Client: A methionine sits on a β-strand at the binding site of my target, a YD repeat-containing protein from Pseudomonadota. How does my nanobody meet that surface?

Target: MAEEPSGTCRYFVTYSGVKLPLRLLNELDASQLENRNTYFRGYFDDQDHLVKLQKIVYSEIEMEHRYTYQSDGRLKHAEIIDAEGEVTAMAFD

Starting nanobody: QVQLVESGGGLVQAGASLRLSCAASGSISSDDIYLMGWYRQAPGKQRELVAAIATGDDQPNYADSVKGRFTISRDRAKNMVYLQMNSLKPEDTAVYYCNFLYTEGDSQKRSWGQGTQVTVSS

Here is the predicted structure of the unmutated complex.
């Protein structure tokens, strides 16, 4: 049986730091999420690496980062997308 | 709100060098900035990224058209970013804009400078 791709979706209150990838903090369960209009949504791969980060404000995506990783787990690429759709792409060699 | 002021533009001949500087004003800590960059816009063209630096590890990135000629750097203590432009070509003629991406609480914010003109004559 083929394993499902990691699409593990987890929810958080905030993030910390300025080093990419950003670190998501204070994970929320389903009941805590029902009371929130603003939260962070993180998608993680099979090795528990954050591959997509989104800030959700009243059901809209206000901020999005996309990350890919080297085989050793170091960050390889990041795409930073703001609310206006401006994309900044960074490579980490 | 963070305000950015560029300096160092001017008129030069092809092959010359210029160094652009950008200073942030207002109450911002260097710990809250995660990208500093330079964009440019030539007449009739869309604004394009020239160079950016990820401040967490000082990793620079460059547009292909400027690789090997331009160098981005920053001064962490002064919240300044620089663009050293060597071997300038007429196609580098543009208004150059400084841009910071920073966090304010858990909000991503972007600030732009008003721009500095770089003109490279043949």
């Amino acid at each position: 049986m083929a394993e499902e791709p990691s699409g593990t979706c987890r929810y958080f209150v905030t993030y910390s730091g300025v080093k990419l990838p950003l670190r998501l903090l204070n994970e929320l369960d389903a009941s805590q999420l029902e009371n929130r209009n603003t939260y962070f949504r993180g998608y993680f791969d099979d090795q528990d690496h954050l591959v997509k980060l989104q800030k959700i404000v009243y059901s809209e995506i206000e901020m999005e980062h996309r990350y890919t990783y080297q085989s050793d787990g170091r960050l390889k690429h990041a795409e930073i997308i703001d609310a206006e759709g401006e994309v900044t792409a960074m490579a980490f060699d | 709100q963070v305000q950015l002021v560029e300096s160092g533009g001017g008129l030069v001949q092809a092959g010359a060098s210029l160094r652009l500087s950008c200073a942030a004003s207002g109450s911002i800590s260097s710990d809250d900035i995660y990208l500093m960059g330079w964009y440019r816009q030539a007449p009739g063209k869309q604004r394009e990224l020239v160079a950016a630096i990820a401040t967490g590890d000082d990793q620079p990135n460059y547009a292909d058209s400027v690789k090997g000629r331009f160098t981005i750097s920053r001064d962490r203590a002064k919240n300044m970013v620089y663009l050293q432009m060597n071997s300038l070509k007429p196609e580098d003629t543009a208004v150059y804009y400084c841009n910071f991406l920073y966090t304010e609480g858990d909000s991503q914010k972007r600030s732009w400078g008003q721009g500095t003109q770089v003109t490279v004559s043949s």

Consultant: Every structure and outcome here is predicted; none is measured. With each chain numbered sequentially, not by an antibody scheme, that methionine is target Met90. The binder's CDR1 and CDR2 loops meet over it, and CDR2 continues along target Ala91 and Phe92. CDR3 reaches target Tyr15, Lys55 and Met63, while binder Arg47 and Arg110 pair with target Glu86 and Asp82, respectively.

Client: What happens with D31Y+Q59N+D106E+R110H?

Consultant: It ranks far worse than the start, which remains the working design. No reliable pose emerges. Glu lengthens binder Asp106, which pairs with target Lys55; Asn shortens the reach to target Ala91; and mostly neutral His replaces the partner of target Asp82. Any of these could be responsible.

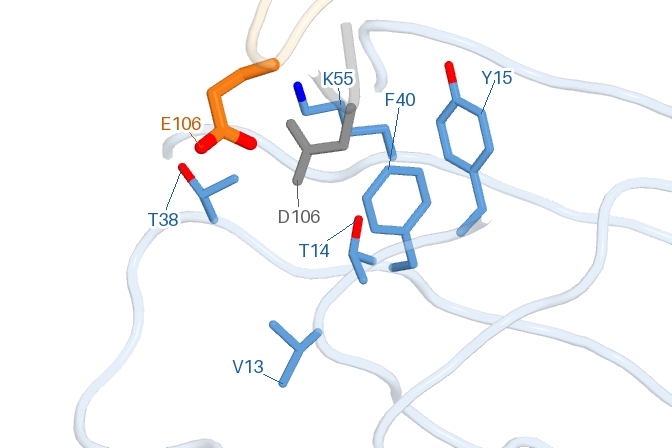
D106E overlaid on the earlier pose, with the old side chain gray, the new one orange, and target residues including Tyr15, Phe40 and Lys55 blue. Dashes in these pictures mark polar contacts in a single prediction; the text goes by what most predictions agree on, which may be fewer bonds.

Client: And I33L+D57S+N61S+Q108F?

Consultant: This candidate is computed to be unfavorable. In CDR3, Phe108 spreads across target Tyr15, Leu22 and Phe40 but gives up glutamine's hydrogen bond to target His65. Binder Thr103 loses target Tyr15, and Ser57 lets go of target Phe92. The added packing may not repay those losses.

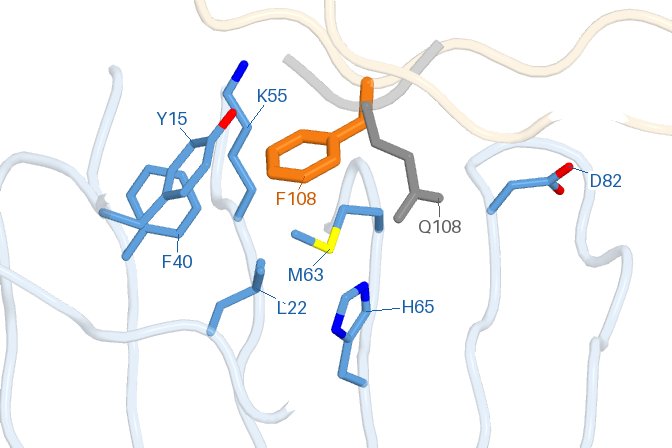
Q108F among target Tyr15, Leu22, Phe40, Met63 and His65.

Client: How about Y34I alone, in CDR1?

Consultant: It ranks about the same, so it is not kept. Isoleucine still lies against target Val18 and trades target His65 for Leu20, suggesting that the aromatic ring is dispensable here.

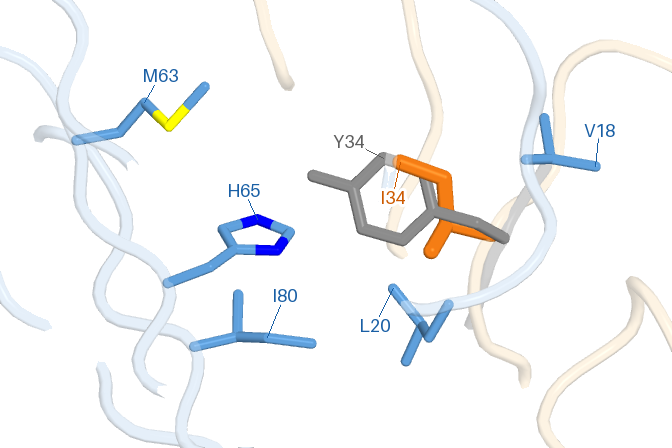
Y34I beside target Val18, Leu20 and His65.

Client: What does G56E+N61V do in CDR2?

Consultant: The pair ranks much worse. Binder Glu56 reaches target Lys19, and Val61 stays on target Met90 but loses asparagine's hydrogen bond to the target's Ala91 backbone. Binder Ala52 and Ala54 also come away from the strand, so the loop probably sits less snugly, though either mutation could be the cause.

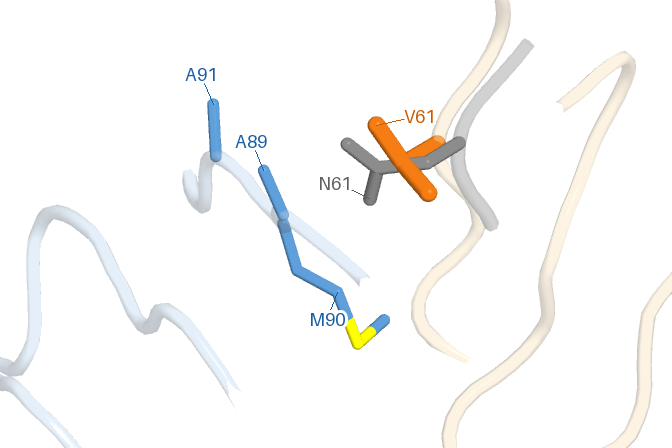
N61V next to target Ala89, Met90 and Ala91.

Client: Where does I33L+N61M+S107Q+Q108N land?

Consultant: It is computed to be strongly unfavorable, and its placement is uncertain. Methionine removes binder Asn61's polar group, while the CDR3 mutations resize the side chains that hydrogen-bond to target Lys55 and His65. Such bonds depend on reach, which may explain the result.

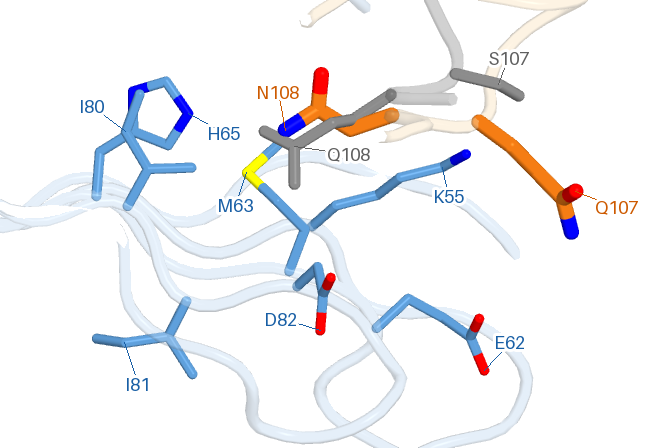
S107Q+Q108N with target Lys55, Met63 and His65.

Client: What about Y34I+L35P+G56L+L101R?

Consultant: That ranks far worse too, with no dependable pose. In the working design, binder Leu35 and Leu101 both rest on target Ile80. Proline could distort CDR1, and arginine would bring charge onto a nonpolar patch, but their effects cannot be separated.

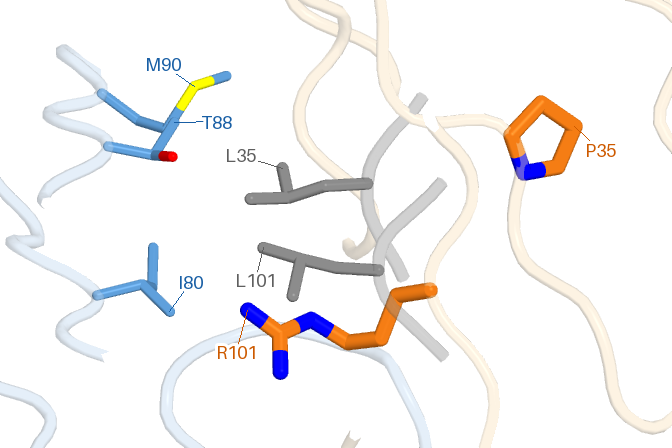
L35P+L101R overlaid on the earlier pose, near target Ile80, Thr88 and Met90.

Client: And L35Y by itself?

Consultant: It ranks better and becomes the working design. Binder Tyr35 keeps target Thr88 and Met90 while releasing Ile80. Elsewhere, binder Gln59 gains hydrogen bonds to target Asp93, and binder Leu101 reaches target Thr88, which loses its bond to framework Tyr39. The larger ring plausibly settles the binder differently along this strand.

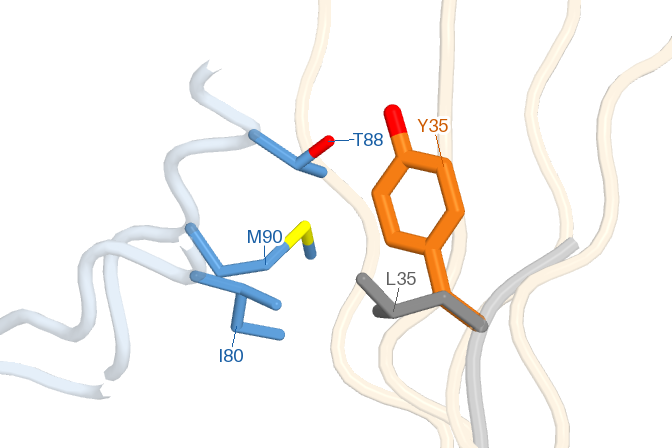
L35Y with target Ile80, Thr88 and Met90.

Client: How does D31E+G56L+G105P+Q108R compare with that?

Consultant: It ranks much worse, and the complex cannot be modelled with confidence. Binder Gln108 normally lies on target Met63 and bonds to His65, where a longer, charged arginine may fit poorly. Replacing the glycines could also restrict the shapes of CDR2 and CDR3.

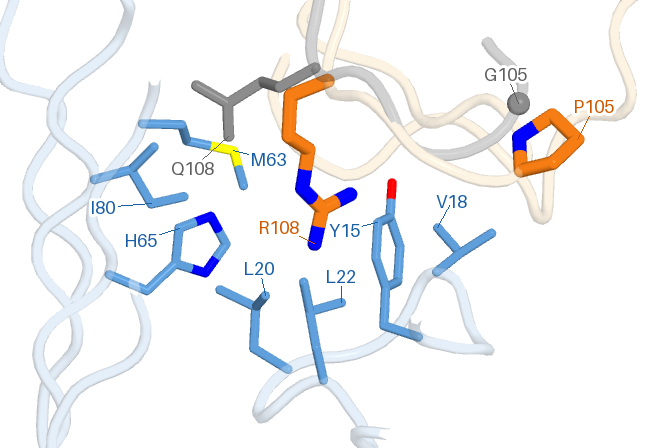
G105P+Q108R near target Tyr15, Met63 and His65.

Client: What comes of L101V+T103I in CDR3?

Consultant: The combination is computed to be highly unfavorable. Without a trustworthy pose, I can only reason from the old contacts: valine shortens the side chain covering target Ile80 and Thr88, and isoleucine lacks threonine's hydroxyl for bonding to target Tyr15.

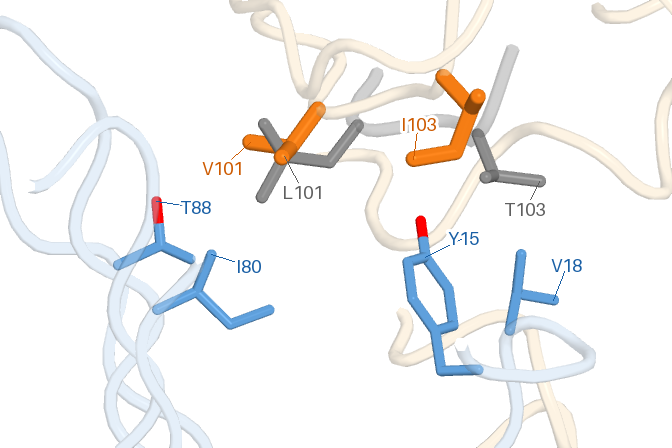
L101V+T103I with target Tyr15, Val18, Ile80 and Thr88.

Client: And Y34I+T103H?

Consultant: The ranking is essentially unchanged, and so is the working design. Binder Ile34 retains target Val18. Binder His103 still leans on target Tyr15 without threonine's hydrogen bond, so that bond appears unnecessary.

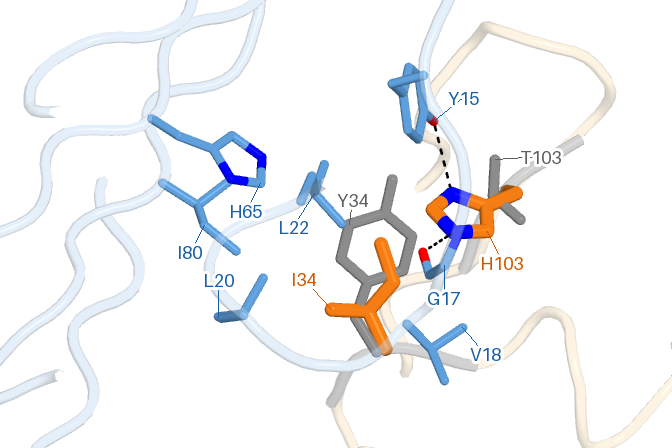
Y34I+T103H beside target Tyr15, Val18 and Leu20.

Client: How does D32G+Y34Q+T103I+D106S fare?

Consultant: It ranks far worse, with no convincing placement. Serine removes the charge that binder Asp106 offers target Lys55, and glutamine puts a polar group by target Val18. T103I has now appeared in two poor candidates, which is suspicious, but never alone.

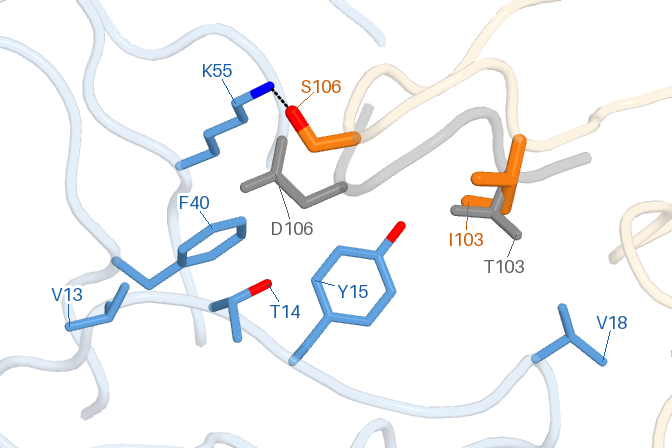
T103I+D106S near target Tyr15, Phe40 and Lys55.

Client: What of I33N+Y34W+L101M+G105F?

Consultant: This set is computed to be very unfavorable, and its pose is unresolved. Tryptophan adds bulk near target Val18, phenylalanine replaces a flexible glycine near target Tyr15, and methionine reshapes the side chain over target Ile80. Crowding is one possible explanation.

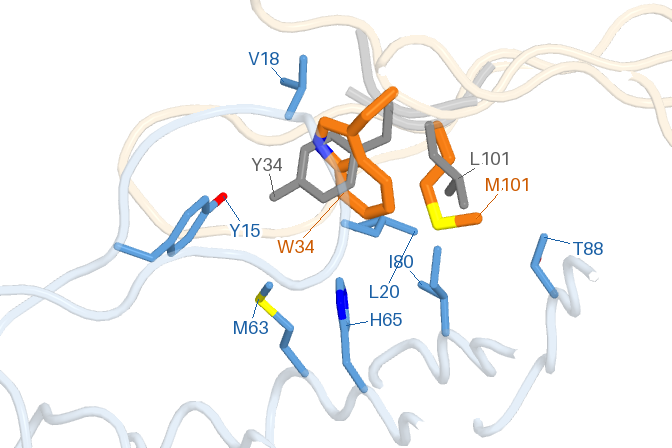
Y34W+L101M overlaid on the earlier pose, with target Val18, His65, Ile80 and Thr88.

Client: What does D32N do alone?

Consultant: It ranks level with the working design and is set aside. Either side chain only grazes target Val18, so the charge at this CDR1 position seems to matter little.

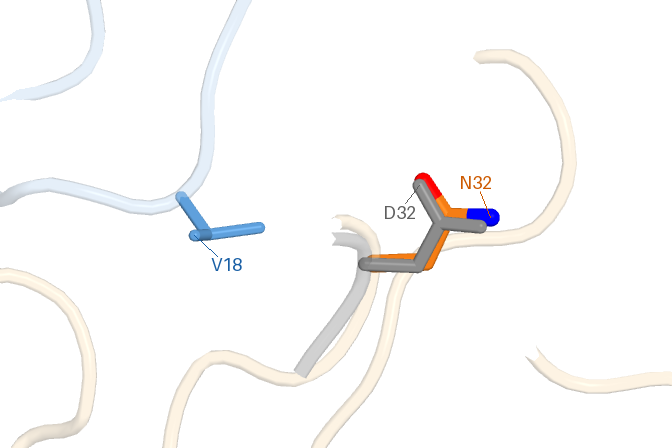
D32N near target Val18.

Client: And D57N+T103H?

Consultant: This candidate is computed to be favorable, and both mutations carry forward. Binder Asp57 has a salt bridge to target Lys19; Asn57 instead nestles against target Lys19, Leu20 and Phe92 and bonds to the Leu20 backbone. Binder His103 keeps its packing on target Tyr15 but drops the hydrogen bond. The new CDR2 contacts are a plausible source of the gain, though D57N is not isolated.

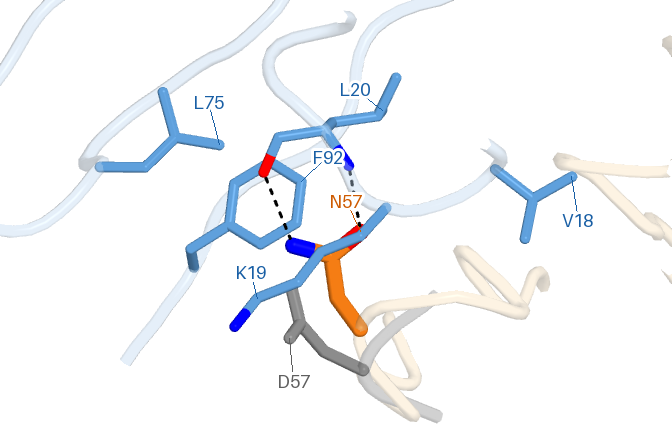
D57N among target Lys19, Leu20 and Phe92.

Client: How about D32N+Y34I+P60K+H103F?

Consultant: It ranks better, so all four join the working design. Binder Phe103 extends from target Tyr15 to Leu22 and Met63, a nonpolar patch that should suit its ring. The binder's Gly105 backbone gains a bond to target Tyr15, although binder Asp106 loses its salt bridge. Binder Ile34 keeps only target Val18, Asn32 stays peripheral, and Lys60 makes no lasting contact. The contacts point toward Phe103, but the gain belongs to the set.

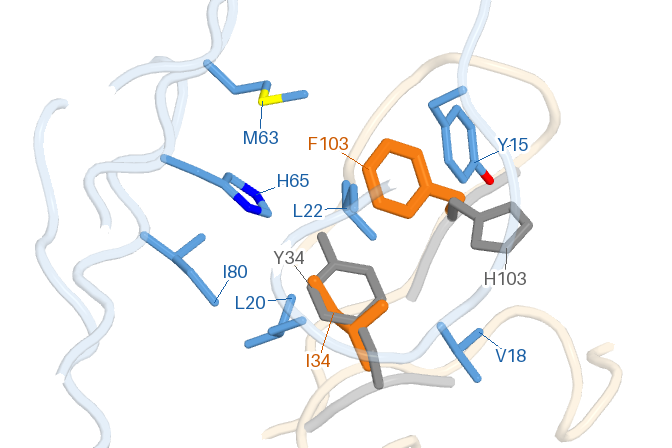
Y34I+H103F with target Tyr15, Val18, Leu22 and Met63.

Client: Where does D31G+G56L+F103P+G105N fall?

Consultant: It ranks far worse. Binder Pro103 touches target Val18 and leaves the patch phenylalanine covers, while Asn105 loses the backbone bond to target Tyr15. Binder Leu56 gains target Lys19 and Phe92, but neighboring Asn57 loses its bond to target Leu20. Both loops seem disturbed, and the restored salt bridge to target Lys55 does not rescue the candidate.

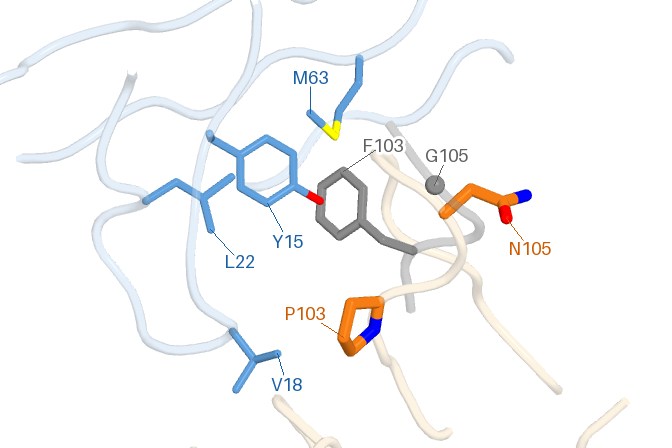
F103P+G105N near target Tyr15, Val18, Leu22 and Met63.

Client: And N57D+Q59T?

Consultant: It ranks about even, so the working design stands. Binder Asp57 only brushes target Lys19 and Phe92, and Thr59 keeps Phe92 but loses the bonds to target Asp93. The contacts do not explain why this costs so little, which cautions against treating Asn57 or Gln59 as essential.

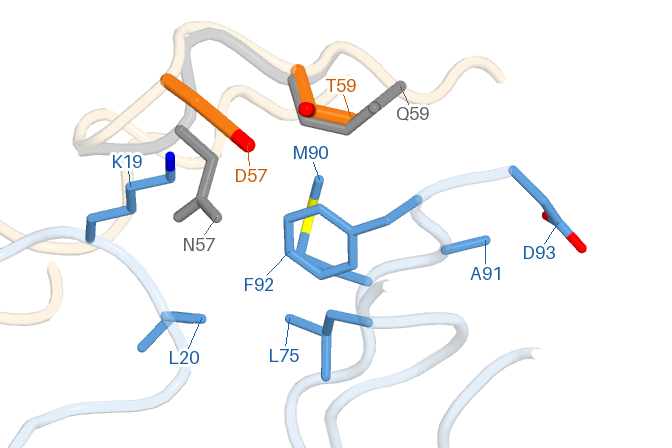
N57D+Q59T with target Lys19, Leu20, Phe92 and Asp93.

Client: Which design comes out best overall?

Consultant: The one carrying D32N+Y34I+L35Y+D57N+P60K+T103F. It ranks far better than the start, and its interface is predicted with confidence.

Final sequence: QVQLVESGGGLVQAGASLRLSCAASGSISSDNIIYMGWYRQAPGKQRELVAAIATGNDQKNYADSVKGRFTISRDRAKNMVYLQMNSLKPEDTAVYYCNFLYFEGDSQKRSWGQGTQVTVSS

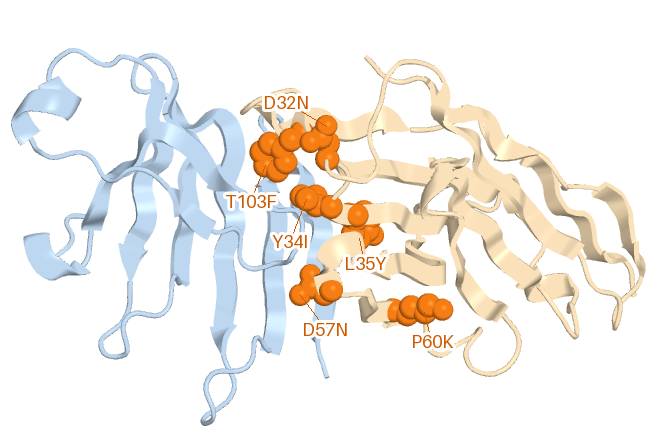
The whole final complex, with the target pale blue, the binder pale orange, and side chains that differ from the start as orange spheres.

Client: So what does this target want from a binder?

Consultant: The predictions favor covering its nonpolar patches: tyrosine at binder position 35 over target Thr88 and Met90, leucine at 101 over target Ile80, and probably phenylalanine at 103 against target Tyr15, Leu22 and Met63. At binder position 34, either tyrosine or isoleucine serves for target Val18.

Around that packing, the favored designs keep polar partners: binder Asn61 for the target's Ala91 backbone, binder Asp106 and Ser107 for target Lys55, binder Gln108 for target His65, and binder Arg47 and Arg110 for the target's acidic Glu86 and Asp82. Binder positions 32, 57 and 59 look more forgiving.

The predictions argue against putting proline into these contact sites, replacing binder Gly56 or Gly105, or changing size or charge at binder positions 61, 101, 106 and 108. Those warnings all come from combined mutations, so each marks a risk whose individual cost is unknown.